The target is a HicB family protein from Synergistota.

Target sequence: MEKEYVYPAVLAFGYDEGRLWAANFVGLSGCWVEGEDREDVIKRAPEVLKEYLKCCIEAEWPIPGPPKADDLEAADVGEVIIVKCRI

Starting minibinder sequence: SAVEALVASGAMSPELKEMYEELMEAARTSRSSVPFLKLYTRFVKSLLEEGVVTQEQYEELRDFVKEDTSVGANARKYFLEQARELLERILAAN

All structures and binding outcomes here are computed predictions, not measurements.

The first variant is L37->F, and in a word its predicted binding is better, by a wide margin. In binder helix 3, L37 lies against target Y52 and C55. Phenylalanine keeps these neighbors and also reaches target C56 and W61, so its flat ring plausibly fits this aromatic, sulfur-containing patch better than leucine's forked tip. F37 is carried forward.

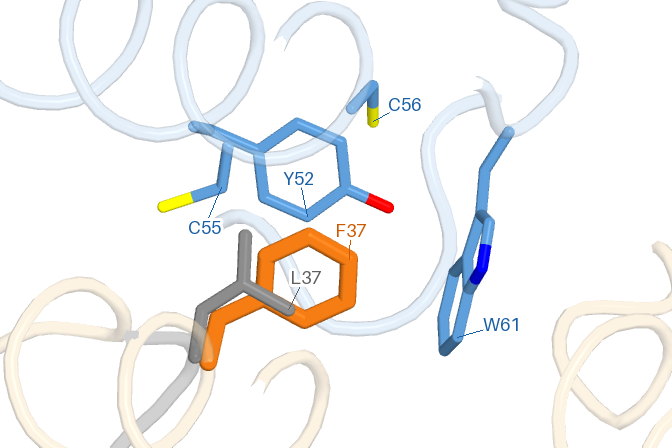
L37->F, with the old side chain in gray, the new one in orange, and target Y52, C55, C56 and W61 in blue. Here and below, any dashes link polar atoms that lie close in one sampled model; the text goes by what most predictions agree on, which may be fewer bonds.

For binding to the target, F79->Y is predicted to be inconsequential. F79, in binder helix 5, rests on the target loop at S29 and G30, whereas tyrosine only grazes G30. New contacts elsewhere, including binder V34 with target Y52, may offset the loss. F79 stays.

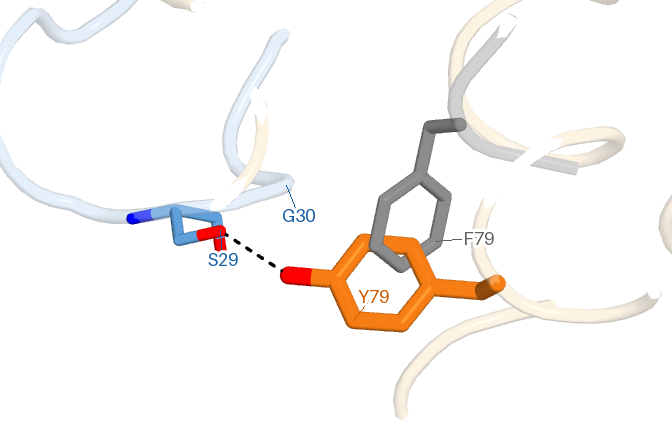
F79->Y beside target S29 and G30, with the old binder overlaid on the new pose.

As a variant of the best design so far, S32->W/T41->W/V71->M is a much weaker predicted binder. Beforehand, binder loop residues S32 and V71 meet target V33 and A75, respectively, and T41 in helix 3 meets target W61. Afterward, the binder cannot be placed reliably. The bulky tryptophans may crowd the interface, but no single replacement can be blamed.

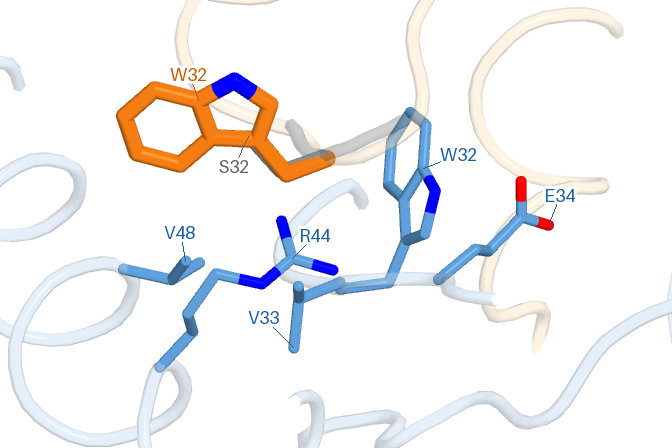
S32->W among target W32, V33, E34, R44 and V48.

The prediction for S30->V amounts to a neutral change. This binder loop serine brushes target W32 and E34, and valine brushes only W32, suggesting a peripheral position. Binder F79 and L80 gain contact with target W32 without evident benefit, and S30 is retained.

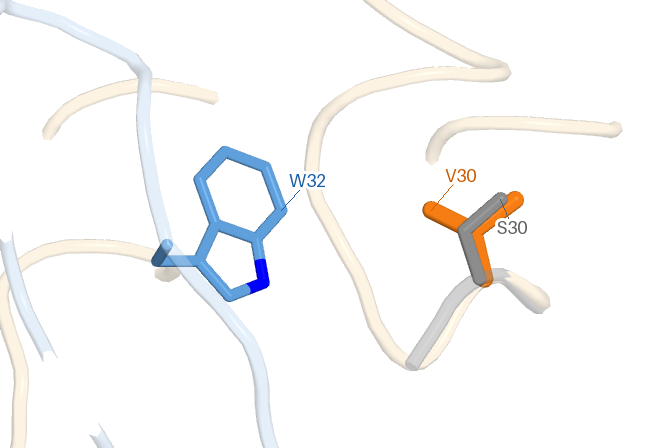
S30->V next to target W32.

In a word, the forecast for T41->F is worse, and greatly so. In binder helix 3, phenylalanine keeps threonine's contact with target W61 and adds A59. However, binder V44 loses target W61, and binder K45 loses both its packing and its hydrogen bond to target A59. The larger ring probably props its neighbors away from the surface.

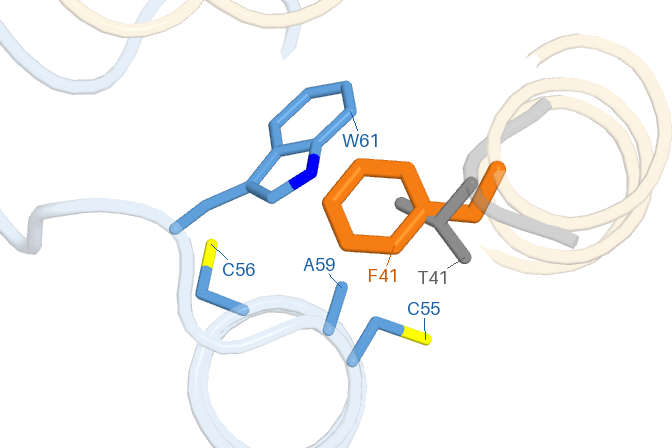
T41->F with target C55, C56, A59 and W61.

For modelled binding, V34->I/A75->G/F79->H makes little difference. In binder helix 3, isoleucine adds target Y52 to valine's contacts with V48 and E51. In binder helix 5, glycine skims target N24 as alanine does, and histidine takes over phenylalanine's place on target S29 and G30. The interface is largely preserved, and none of these replacements is kept.

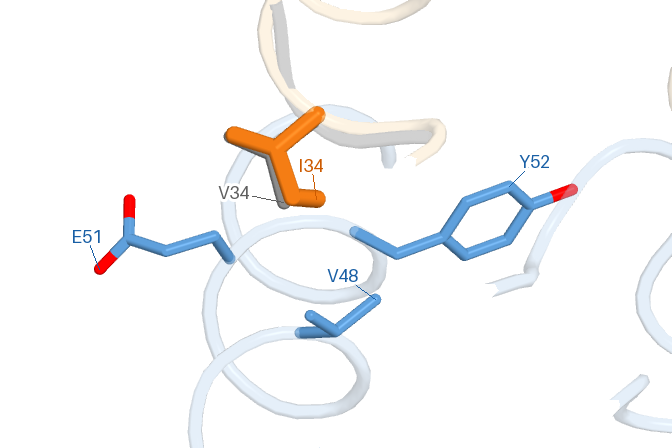
V34->I near target V48, E51 and Y52.

Relative to the best design so far, Y58->L/R62->Y/G72->Y is expected to bind far more weakly. In binder helix 4, leucine cannot supply the hydrogen bond that Y58 makes to target W61, although Y62 keeps arginine's contact with W61 and adds target P62. Replacing the binder's loop residue G72 removes its backbone hydrogen bond to target N24, and binder K45 leaves target A59. The lost polar contacts may together outweigh the added packing.

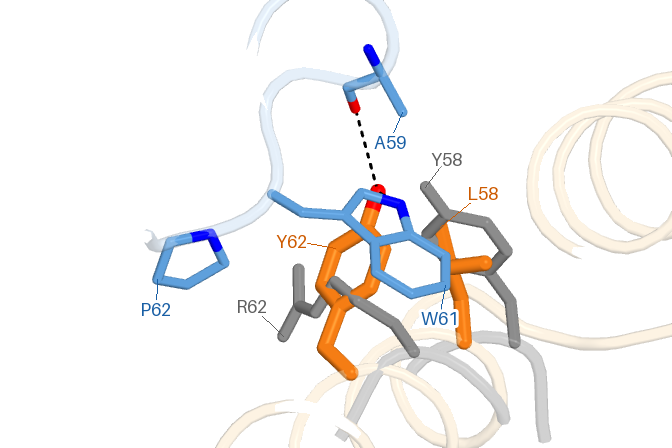
Y58->L/R62->Y with target A59, W61 and P62.

In summary, F37->M is a neutral change in predicted binding. Methionine retains only target Y52, giving up C55, C56 and W61, while binder T41 picks up C55. The ring's wider reach therefore cannot by itself explain its advantage over leucine. Perhaps both a flat ring and a flexible chain settle where leucine fits awkwardly. F37 remains.

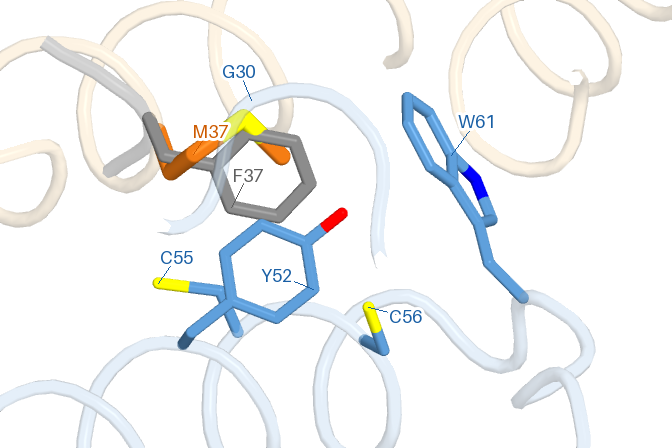
F37->M with target Y52, C55, C56 and W61.

The word for R62->L/E67->K/R76->K is worse, with a large predicted loss. In binder helix 5, R76 lies against target Y15, W32 and E34, hydrogen bonding to Y15 and forming a salt bridge with E34. Lysine keeps only W32. Binder L62 still meets target W61, loop position 67 loses its faint contact with target S29, and binder K45 loses its hydrogen bond to target A59. Arginine's broad guanidinium group may matter beyond its charge, though this variant does not isolate it.

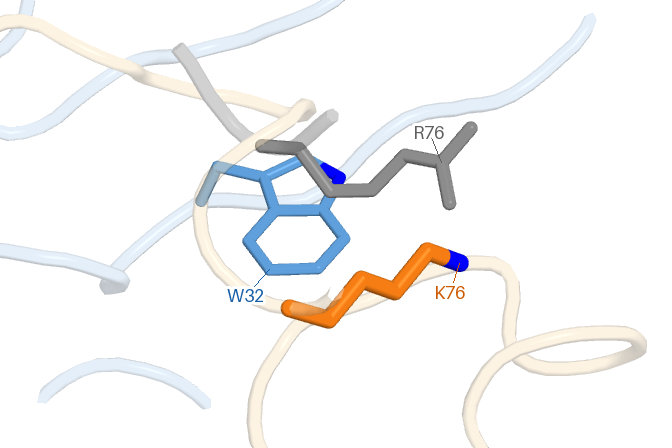
R76->K beside target W32, with the old binder overlaid on the new pose.

For binding to the target, S30->L/F37->M/Y58->M is predicted to be very harmful. Binder position 30 stays peripheral, and M37 again holds only target Y52. Binder M58 lacks tyrosine's hydrogen bond to target W61, while K45 loses target A59 and R31 no longer packs against target E34. Because F37->M alone is neutral, suspicion falls on Y58->M, but the combination could be responsible.

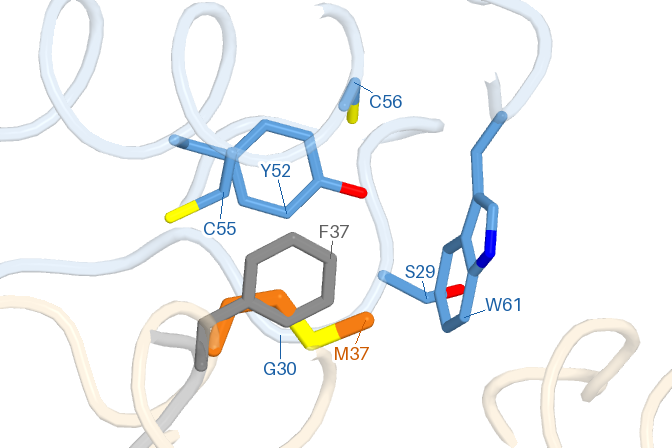
F37->M amid target S29, G30, Y52, C55, C56 and W61.

As a variant of the best design so far, S33->T is a weaker predicted binder. At the start of binder helix 3, S33 nestles against target C31 and W32 and hydrogen bonds to the W32 backbone. Threonine keeps the backbone-to-backbone bond, but its side chain bonds to target G30 instead and also touches Y52. The salt bridge from binder K38 to target E51 disappears. Even an added methyl group seems to disturb this close fit.

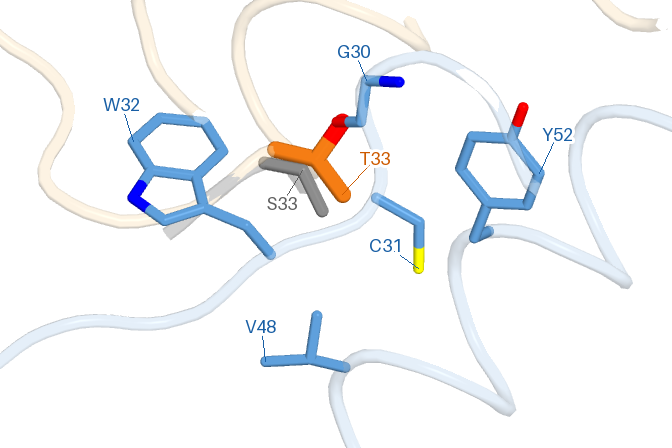
S33->T with target G30, C31, W32, V48 and Y52.

The computed result for S33->M/A73->Y/R76->W is a major setback. It removes the serine bonded to target W32 and the arginine paired with target E34, and it enlarges a binder loop alanine that skirts target G14, Y15 and D16. No dependable bound arrangement emerges, so crowding and lost polar bonds are only possible explanations.

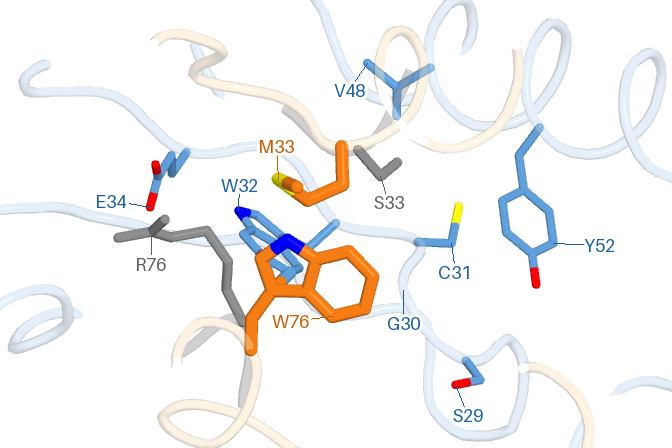
S33->M/R76->W near target G30, C31, W32, E34 and Y52.

Put briefly, R31->N/S33->L/R62->M is predicted to be far worse. Binder loop residue R31 ordinarily lies along target L20 and E34, S33 against target C31 and W32, and R62 on target W61. The new complex is too uncertain for its contacts to be read. An enlarged residue 33 is again a suspect.

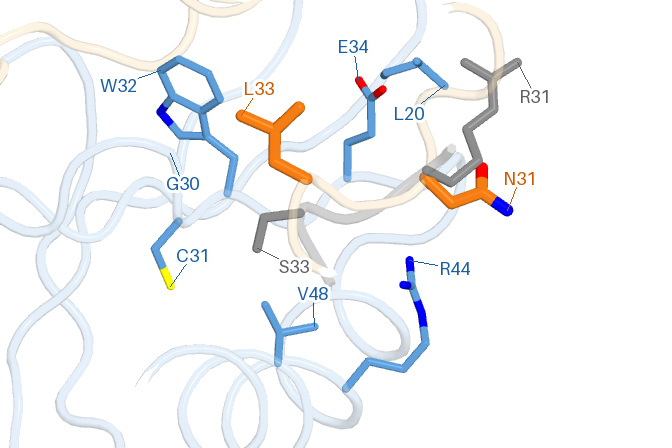
R31->N/S33->L near target L20, C31, W32 and E34.

For modelled binding, R31->Y is harmful. Tyrosine preserves arginine's packing against target L20 and E34 and its backbone hydrogen bond to E34, so the local contacts do not explain the result. Removing a positive charge near target E34 may contribute, as may the loss of binder K38's salt bridge to target E51.

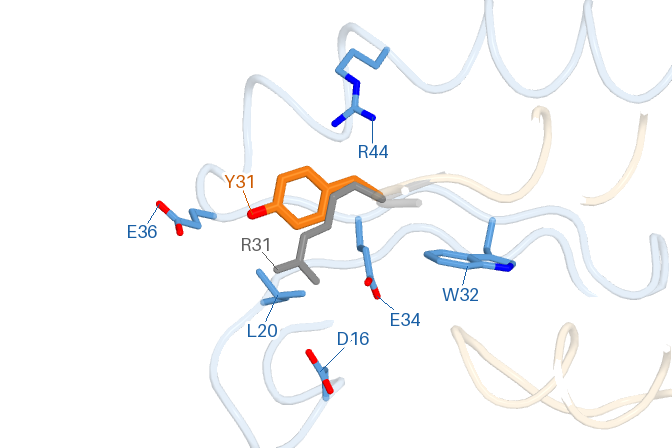
R31->Y with target D16, L20, W32, E34, E36 and R44.

Compared with the best design so far, V34->S/K66->F/N74->D is a stronger predicted binder. K66, in binder helix 4, only grazes target S29, but phenylalanine lies against target W61, P62 and P64. Aromatic rings pair well with tryptophan and proline, making this a likely, though unisolated, source of the gain. Binder S34 gives up valine's packing against target V48 and E51, and loop residue D74 loses asparagine's slight contact with target D16. Binder K38's salt bridge also goes, so it appears dispensable. All three replacements are carried forward.

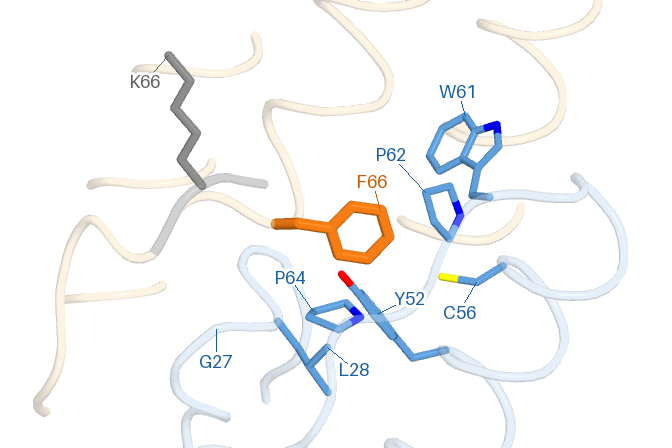
K66->F near target W61, P62 and P64, with the old binder overlaid on the new pose.

The prediction for V65->A/G72->D/F79->Y is a setback. In binder helix 4, alanine still meets target W61, and in helix 5 tyrosine keeps target S29 and G30. Binder D72 loses glycine's backbone hydrogen bond to target N24 and merely brushes Y15. Glycine may permit a loop shape that aspartate disfavors, although the smaller residue 65 could also contribute.

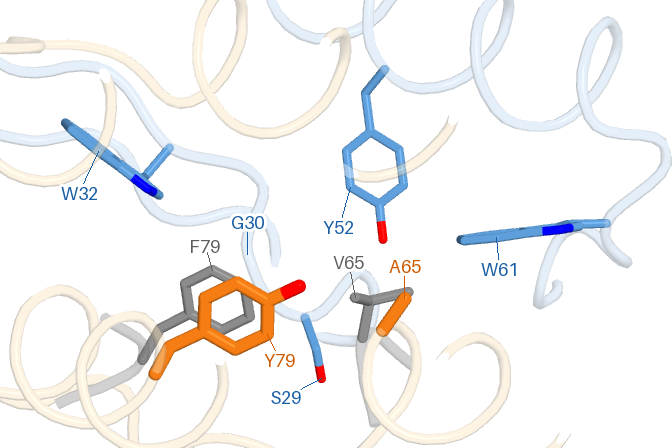
V65->A/F79->Y with target S29, G30, W32, Y52 and W61.

In a word, R31->V/S33->F/F36->M is worse, and the predicted drop is large. Binder V31 only skims target W32 and E34, losing arginine's packing and backbone bond. Binder F33 touches target G30, C31, W32 and Y52 but lacks serine's hydrogen bonds. In helix 3, M36 reaches target W32, whereas F36 has no steady partner. Binder S32 also loses target V33, and G72 its bond to target N24. Added nonpolar contact apparently cannot make up for the lost backbone pairing.

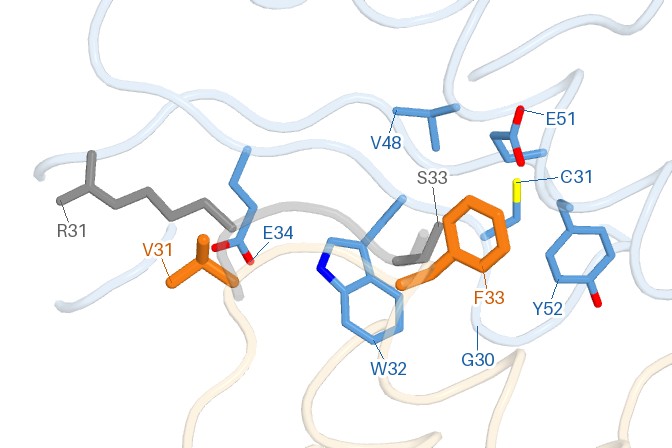
R31->V/S33->F with target G30, C31, W32, E34 and Y52.

The best design overall carries V34->S/L37->F/K66->F/N74->D. It has a confidently modelled interface and is predicted to bind far better than the starting design.

Final sequence: SAVEALVASGAMSPELKEMYEELMEAARTSRSSSPFFKLYTRFVKSLLEEGVVTQEQYEELRDFVFEDTSVGADARKYFLEQARELLERILAAN

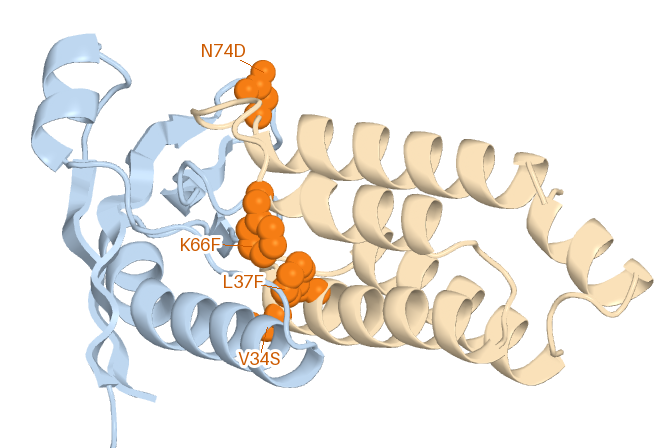
The final complex, with the target in pale blue, the binder in pale orange, and side chains that differ from the start as orange spheres.

The predictions favor a binder that surrounds target W61 and covers the nonpolar surface beside it. This means phenylalanine or methionine at binder position 37, against target Y52, and probably an aromatic ring at 66, against target W61, P62 and P64. Binder Y40, T41, V44, R62 and V65 complete the packing around W61, with Y58 hydrogen bonding to it and K45 to the backbone of target A59.

Along the target strand from W32 to E34, the predictions favor close backbone pairing, with arginine at binder position 31 and a small serine at 33. Binder G72 and R76 also seem worth keeping, although the evidence for them, as for Y58, comes from combined replacements. Binder positions 30, 34 and 79 appear more tolerant. The changes to avoid are added bulk at 33 or 41 and replacements that trade well-placed hydrogen bonds for more packing.